# Fitting a nanobody to a MarR family regulator

The site on this MarR family transcriptional regulator poses a mixed chemical problem. Its leucines and isoleucines lie beside charged lysines and carboxylates, so a binder must cover greasy surface without stranding polar groups away from water. The binder here is a nanobody. All structures and binding effects below are computed, and only experiments could confirm them.

Target sequence: MKELEDLTIIEKEVLLVFCDANNFSLSSHIPLEAVKRRLRDLSPKLVKKAINLLLTNGFIMKHPTRHRITYQLTKKGLHSGNQIKLGISNL

Starting nanobody: EVQLVESGGGLVQTGGSLRLSCTASGSISSFVVIGWYRQVPGTQYELVAGIYGRTIKLYEDSVKGRFTISRDNAKNTLYLQMNSLKPEDTGMYYCAGIDKSNLKPSWGQGTQVTVSS

Predicted structure:
């Protein structure tokens, strides 16, 4: 199980996009398109790989709805995103 | 070693606008994180706005909707557009960041922003 320290720069960027799109909240859930739209400057293959890694390692989780699968943060994902944000704040 | 140089600070009245620029001596696209930090004398530095990686923009809550960070990789320049300025925005503004291969942050010299009531 990978931790924040094991993530690549791209994987951390993707995690932060999930955090931002969910407004750093555990109760929010969003469609994958909202994340992909923010990441359109990156290779779709790299984005897909990063998303699968974040799912597999418990940073994000699927939240099925009536019409589509949405995505939300886990406690691990939110704490990790907050740690990245703190590192940015405390240069 | 990349050097950062700020410009565009000055004196402005409440409600006014300023645009800060930060020019890098090397490639600004090599930064994992780059942003604007401010300090009122006698206080801690606070992040105003930052860019992580290519796409993530983070803003301090008090500046959301008023300030816009942007980056022009071709010009090696980071910008901060500051609108609807308030006296509370007064401080020394620094461009700072961490490039991919360097564990220590690079800091500019700062540019003063003063907002009069």
């Amino acid at each position: 199980m990978k931790e924040l320290e094991d993530l690549t720069i791209i994987e951390k960027e993707v995690l932060l996009v999930f955090c931002d799109a969910n407004n750093f909240s555990l109760s929010s859930h969003i469609p994958l398109e909202a994340v992909k739209r923010r990441l359109r400057d990156l290779s779709p293959k790299l984005v897909k790989k990063a998303i699968n890694l974040l799912l597999t390692n418990g940073f994000i989780m699927k939240h099925p709805t009536r019409h589509r699968i949405t995505y939300q943060l886990t406690k691990k994902g939110l704490h990790s995103g907050n740690q990245i944000k703190l590192g940015i704040s405390n240069l | 070693e990349v050097q950062l140089v700020e410009s565009g600070g000055g004196l402005v009245q409440t409600g006014g606008s300023l645009r800060l620029s930060c020019t890098a001596s090397g490639s600004i696209s090599s930064f994992v994180v780059i942003g604007w930090y401010r300090q009122v004398p006698g206080t801690q530095y606070e992040l105003v706005a930052g860019i992580y990686g290519r796409t993530i923009k983070l803003y301090e809550d008090s500046v959301k909707g008023r300030f816009t960070i942007s980056r022009d990789n071709a010009k090696n320049t980071l910008y901060l557009q500051m609108n609807s300025l308030k006296p509370e925005d007064t401080g020394m503004y620094y461009c700072a960041g961490i490039d991919k291969s360097n564990l220590k942050p690079s800091w500019g010299q700062g540019t003063q922003v003063t907002v009069s009531s």

Numbering runs sequentially along each chain, not by an antibody scheme. Every swap is in the nanobody, and each variant is built from and compared with the working design, the best one so far.

In the starting model, the nanobody's CDR2 loop meets the target helix carrying E13 and L16. Its CDR3 and framework cover target I88, S89 and L91, and its CDR1 touches target I9 and I88.

## CDR2 and the neighboring loops

What does Y52V in CDR2 do together with G97V in CDR3? This variant scores far below the starting design, and no reliable complex emerges. The Y52 ring had rested against target K12, E13, L16, I84 and I88, while G97 only grazed target L91. Valine may be too short at one position or too bulky at the other.

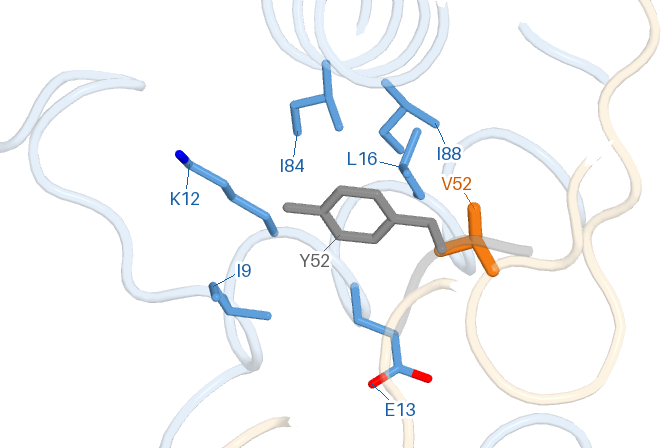
Y52V beside target K12, E13, L16, I84 and I88, with the old side chain gray, the new one orange and target residues blue. Only one of the repeated predictions is pictured each time, with dashes for its possible hydrogen bonds; only those that persist from model to model count as bonds in the text.

How does V33Y/G53S, in CDR1 and CDR2, fare? It is computed to be unfavorable. Y33 keeps target I88 and adds L91, and S53 sits closer against target E13. However, the nanobody's R54 loses its backbone hydrogen bond to E13 and its contact with target L42. The added bulk may displace CDR2, though neither swap can be singled out.

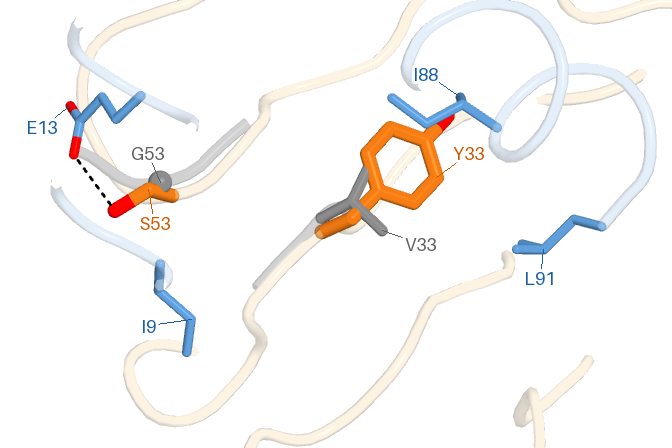
V33Y/G53S with target I9, E13, I88 and L91.

What about Y52F/I56L, both in CDR2? The pair scores above the starting design and becomes the working design. F52 touches the same residues as the tyrosine, perhaps sparing a hydroxyl from burial. L56 keeps target L16, gives up V17 and gains a backbone hydrogen bond to E13, while framework L47 loses target S89. Either swap could account for the gain.

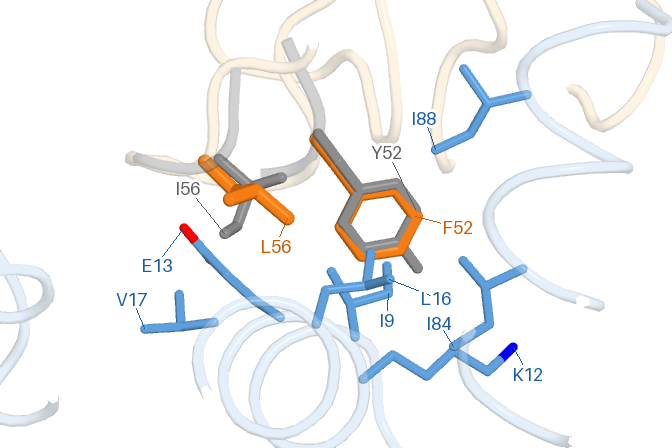
Y52F/I56L with target K12, E13, L16, V17, I84 and I88.

What happens with R54V, in the turn of CDR2? The swap is computed to be favorable and is carried forward. Like arginine, valine touches target L42 and bonds to target E13 through its backbone. Nearby, L56 picks up target V17, while T55 loses a side-chain hydrogen bond to E13. A compact nonpolar group plausibly suits L42 better than a long, charged one.

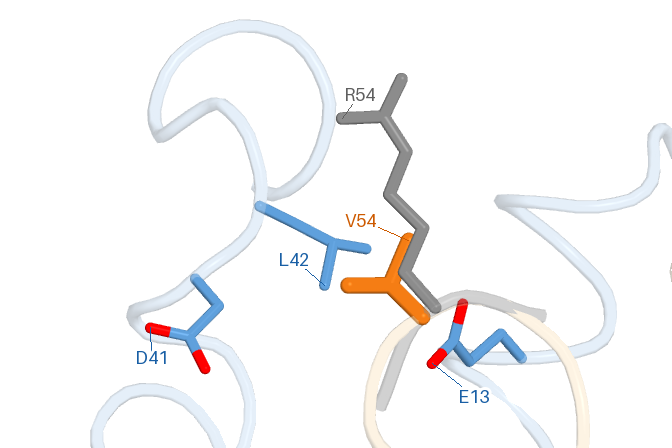
R54V with target E13, D41 and L42.

## Position 52, between the target's helices

How does F52M compare, with a flexible chain in place of the ring? It scores far below the working design. Methionine still reaches target K12, I84 and I88 but misses E13 and L16. Nonpolar character alone seems insufficient without the ring's breadth.

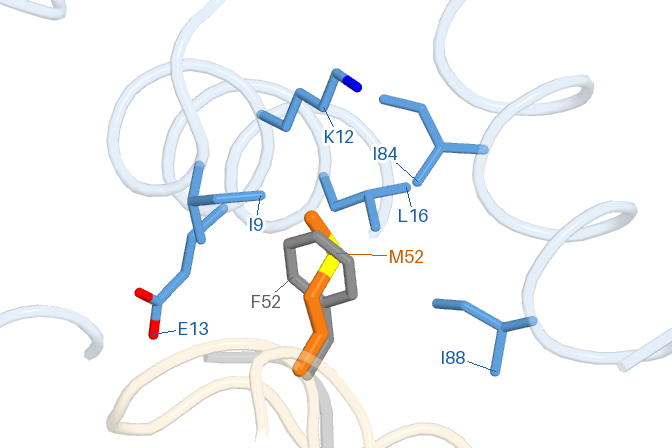
F52M with target K12, E13, L16, I84 and I88.

And F52H, which brings a different ring? This is computed to be strongly unfavorable. Histidine holds target K12, L16 and I88 but loses E13 and I84, and framework Y37 slips off target S89. A smaller, more polar ring probably fills this largely greasy space poorly.

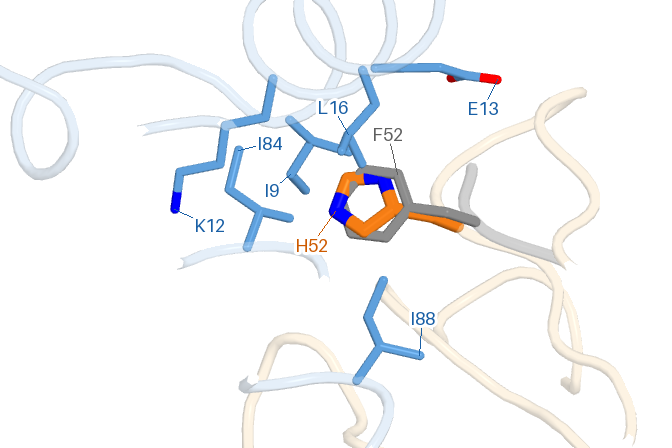
F52H with target K12, E13, L16, I84 and I88.

What comes of F52T paired with P105I in CDR3? The variant scores far below the working design, with no dependable binding geometry. Threonine cannot span the surface that F52 covered, and isoleucine replaces a rigid proline that lay against target L91. Either change could be responsible.

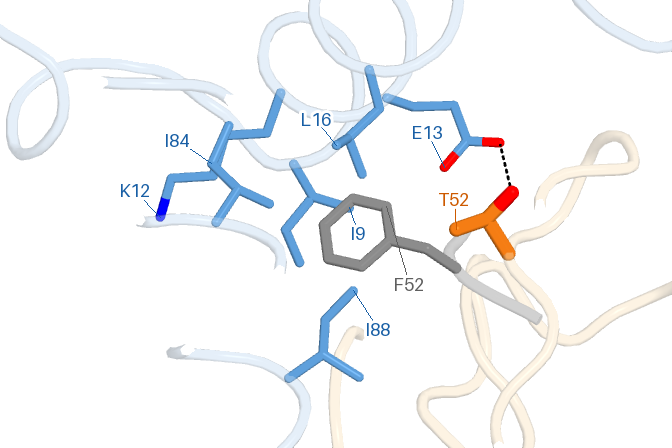
F52T with target K12, E13, L16, I84 and I88.

## Positions 55 and 56 in CDR2

What is the effect of L56R? It is computed to be highly unfavorable, and the model cannot place the nanobody with confidence. L56 had covered target L16 and V17. Although acidic residues lie nearby, a charged group is probably a poor cover for that nonpolar patch.

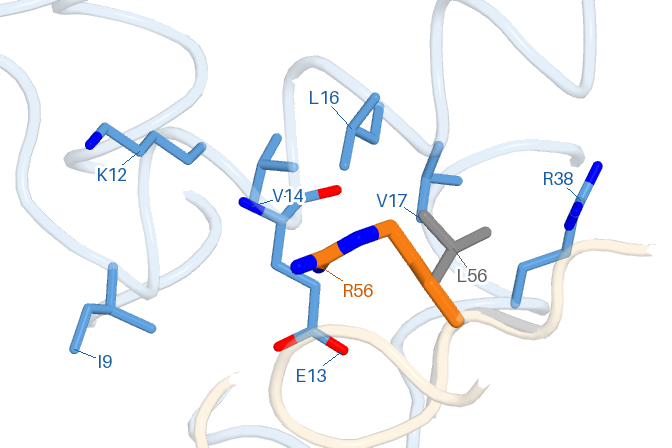
L56R laid onto the earlier design's pose, with target E13, L16, V17 and R38.

One residue back, how does T55L do? It scores far below the working design. In this comparison, threonine hydrogen-bonds to the backbone of target R38 and touches L39 and L42. Leucine keeps L42 and the backbone bond to target E13, but trades R38 and L39 for D41. The position seems to need a small side chain, a hydroxyl, or both.

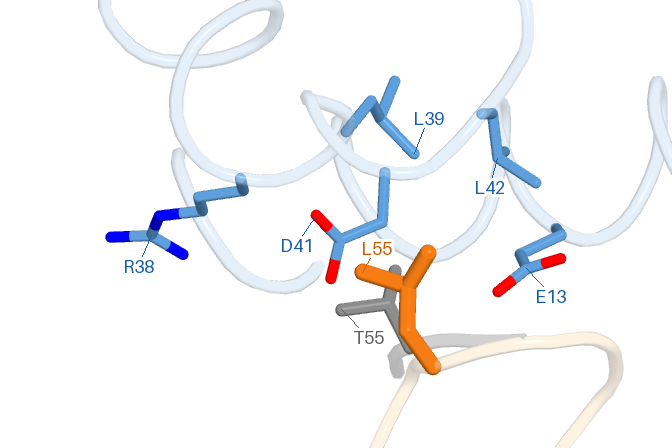
T55L with target E13, R38, L39, D41 and L42.

Where does L56F land? It scores above the working design and takes its place. Phenylalanine preserves the backbone bond to target E13, covers L16 and V17, and extends to D20. The nanobody's L58 gains target K85 and I88, although Y37 loses target S89. The broader side chain likely covers the helix face more fully.

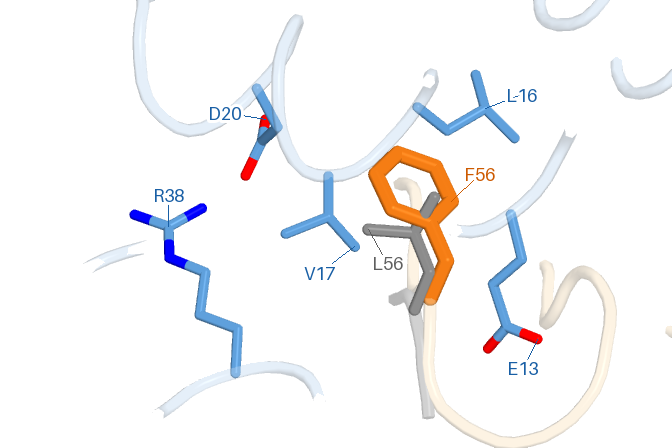
L56F with target E13, L16, V17, D20 and R38.

## CDR3 and the flank of CDR2

At the base of CDR3, what does G97P do? The swap is computed to be very unfavorable. Glycine only brushed target L91, and proline makes no lasting contact. Elsewhere, Y37 loses its hydrogen bond to the backbone of target I88, L58 loses target K85, and K100 loses target I9. Proline's constrained backbone may distort the loop and shift its surroundings.

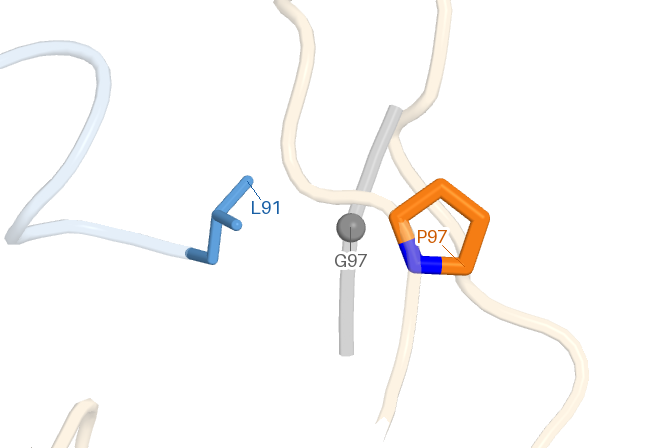
G97P with target L91.

How about T55S together with S101E in CDR3? This variant scores level with the working design and is not adopted. Serine keeps the backbone bond to target E13 and adds a side-chain bond to it, but gives up target L42. These changes may offset each other. Position 101 has no persistent target contact with either residue.

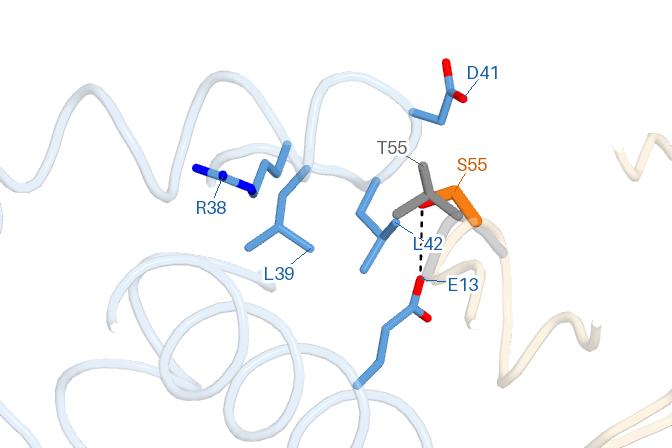
T55S with target E13, R38, L39, D41 and L42.

## CDR2 along the E13 helix

What follows from F52Y/F56S? The pair scores far below the working design. Tyrosine retains the contacts of F52, but serine leaves target L16, V17 and D20 and touches only E13. The nanobody's L58 and K100 also lose target I88 and I9, respectively. Uncovering the helix face is a likely cause, though the restored hydroxyl at 52 may contribute.

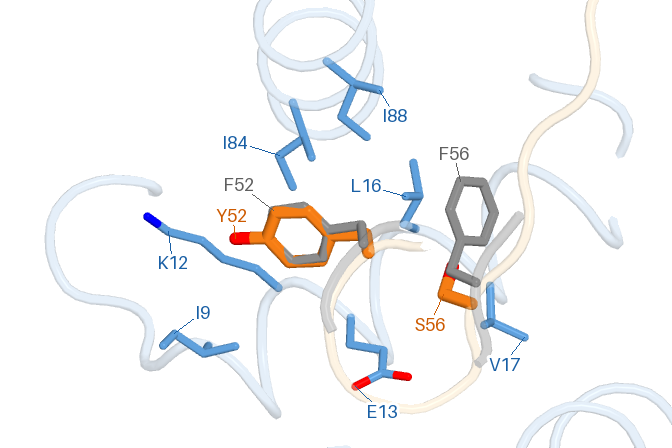
F52Y/F56S with target K12, E13, L16, V17, I84 and I88.

How does F52S fare on its own? It is computed to be strongly unfavorable. Of the ring's partners, serine retains only target I88. The small polar side chain presumably leaves a gap between the helices.

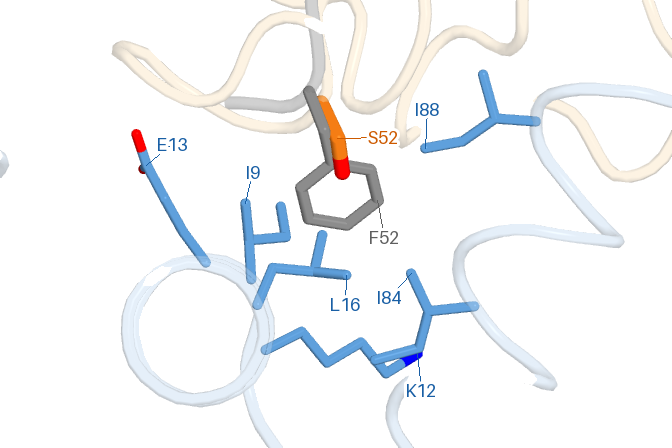
F52S with target K12, E13, L16, I84 and I88.

What do the adjacent swaps T55P/F56Y produce? The variant scores far below the working design and has no trustworthy docked structure. Proline lacks the backbone NH with which T55 presumably bonds to target E13, and tyrosine adds a hydroxyl to the ring that covered target L16, V17 and D20. Their effects cannot be separated.

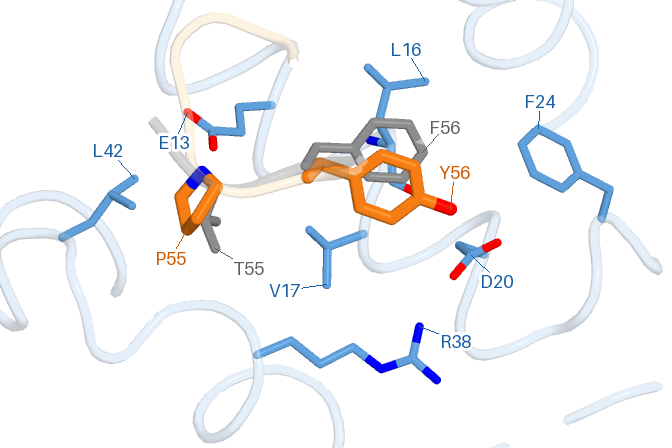
T55P/F56Y laid onto the earlier design's pose, with target E13, L16, V17, D20 and L42.

And what of F52P? It scores far below the working design. Proline touches target L16 and I88 but not K12, E13 or I84, and the nanobody's T55, L58 and K100 lose contacts too. This suggests both an underfilled space and a disturbed loop.

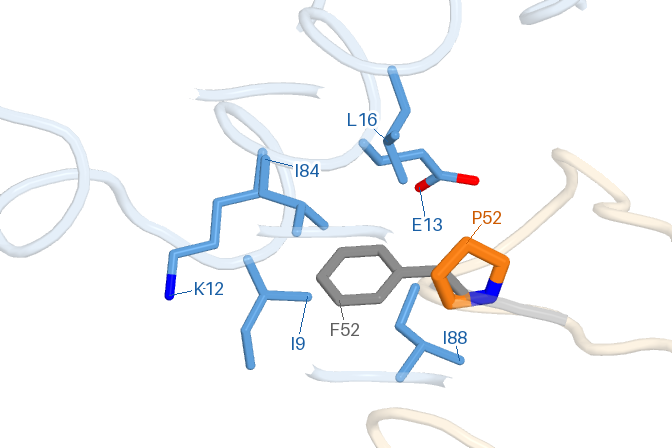
F52P with target K12, E13, L16, I84 and I88.

How does V54P, in the turn, compare? It is computed to be unfavorable. Proline keeps target L42 and adds I10, but the backbone hydrogen bond to E13 disappears, as expected without an NH. A new bond from T55 to target E13 apparently does not make up for it.

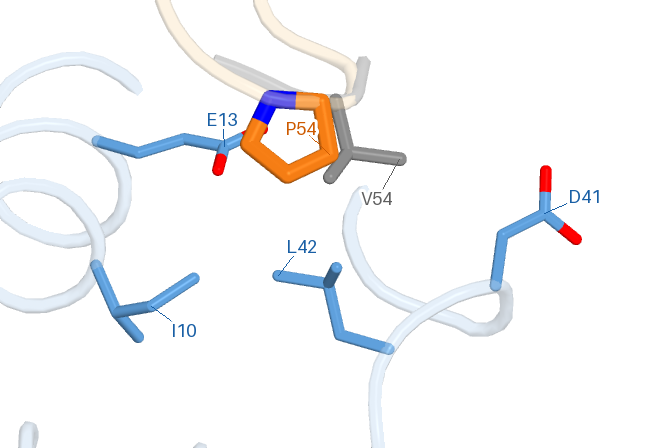
V54P with target I10, E13, D41 and L42.

What does F56M change? It scores about the same as the working design, which keeps F56. Methionine maintains the backbone bond to target E13 and covers L16, V17 and D20, although K100 loses target I9. Nonpolar reach seems to matter more here than aromaticity.

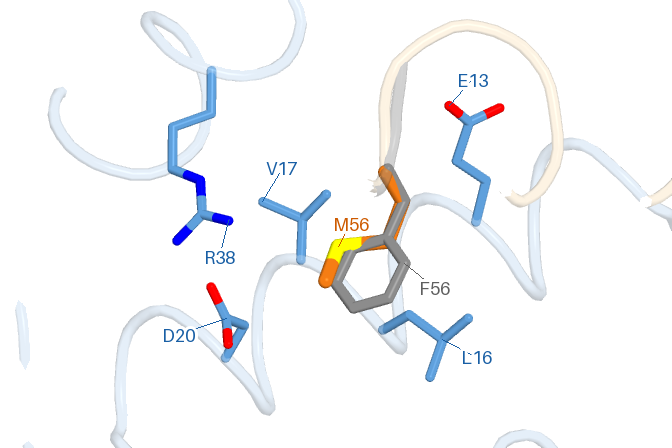
F56M with target E13, L16, V17, D20 and R38.

What does an added methyl group do in G53A? The swap is computed to be roughly neutral and is not carried forward. Glycine skimmed target I9 and E13, whereas alanine rests against E13. There appears to be room for the methyl but little benefit from it.

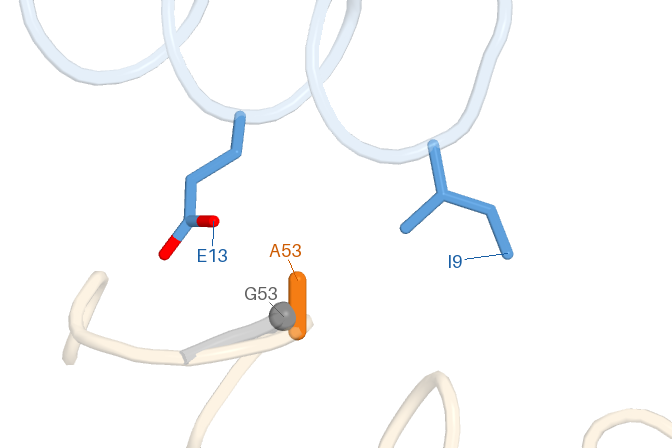
G53A with target I9 and E13.

## What this target asks of a binder

The best design carries Y52F/R54V/I56F, with position 56 changed by way of leucine. It scores far above the start, and its interface is predicted with confidence.

Final nanobody: EVQLVESGGGLVQTGGSLRLSCTASGSISSFVVIGWYRQVPGTQYELVAGIFGVTFKLYEDSVKGRFTISRDNAKNTLYLQMNSLKPEDTGMYYCAGIDKSNLKPSWGQGTQVTVSS

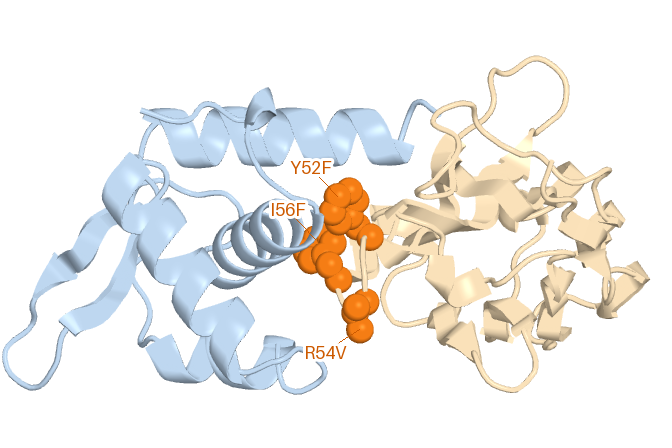
The final complex, with the target pale blue, the nanobody pale orange and the side chains that differ from the start as orange spheres.

The predictions favor an interface centered on CDR2. Position 52 wants a broad, nonpolar ring spanning target K12, E13, L16, I84 and I88. Phenylalanine serves, and tyrosine makes the same contacts. Position 56 wants a large nonpolar side chain reaching across target L16 and V17 to D20, with phenylalanine and methionine about equal.

Between them, the models favor valine over arginine at 54, against target L42, and a small hydroxyl-bearing residue at 55. Glycine or alanine fits at 53. The backbone at 54, 55 and 56 should stay free to hydrogen-bond to target E13.

Around this core, the nanobody's Y37 bonds to the backbone of target I88, while V33, L47 and L58 rest against that residue. I98 and P105 cover target L91, and V32 and K100 touch target I9. These contacts are largely untested individually.

The predictions argue against small, polar or flexible replacements for the ring at 52, leucine at 55, arginine at 56, and proline at 52, 54 or 97.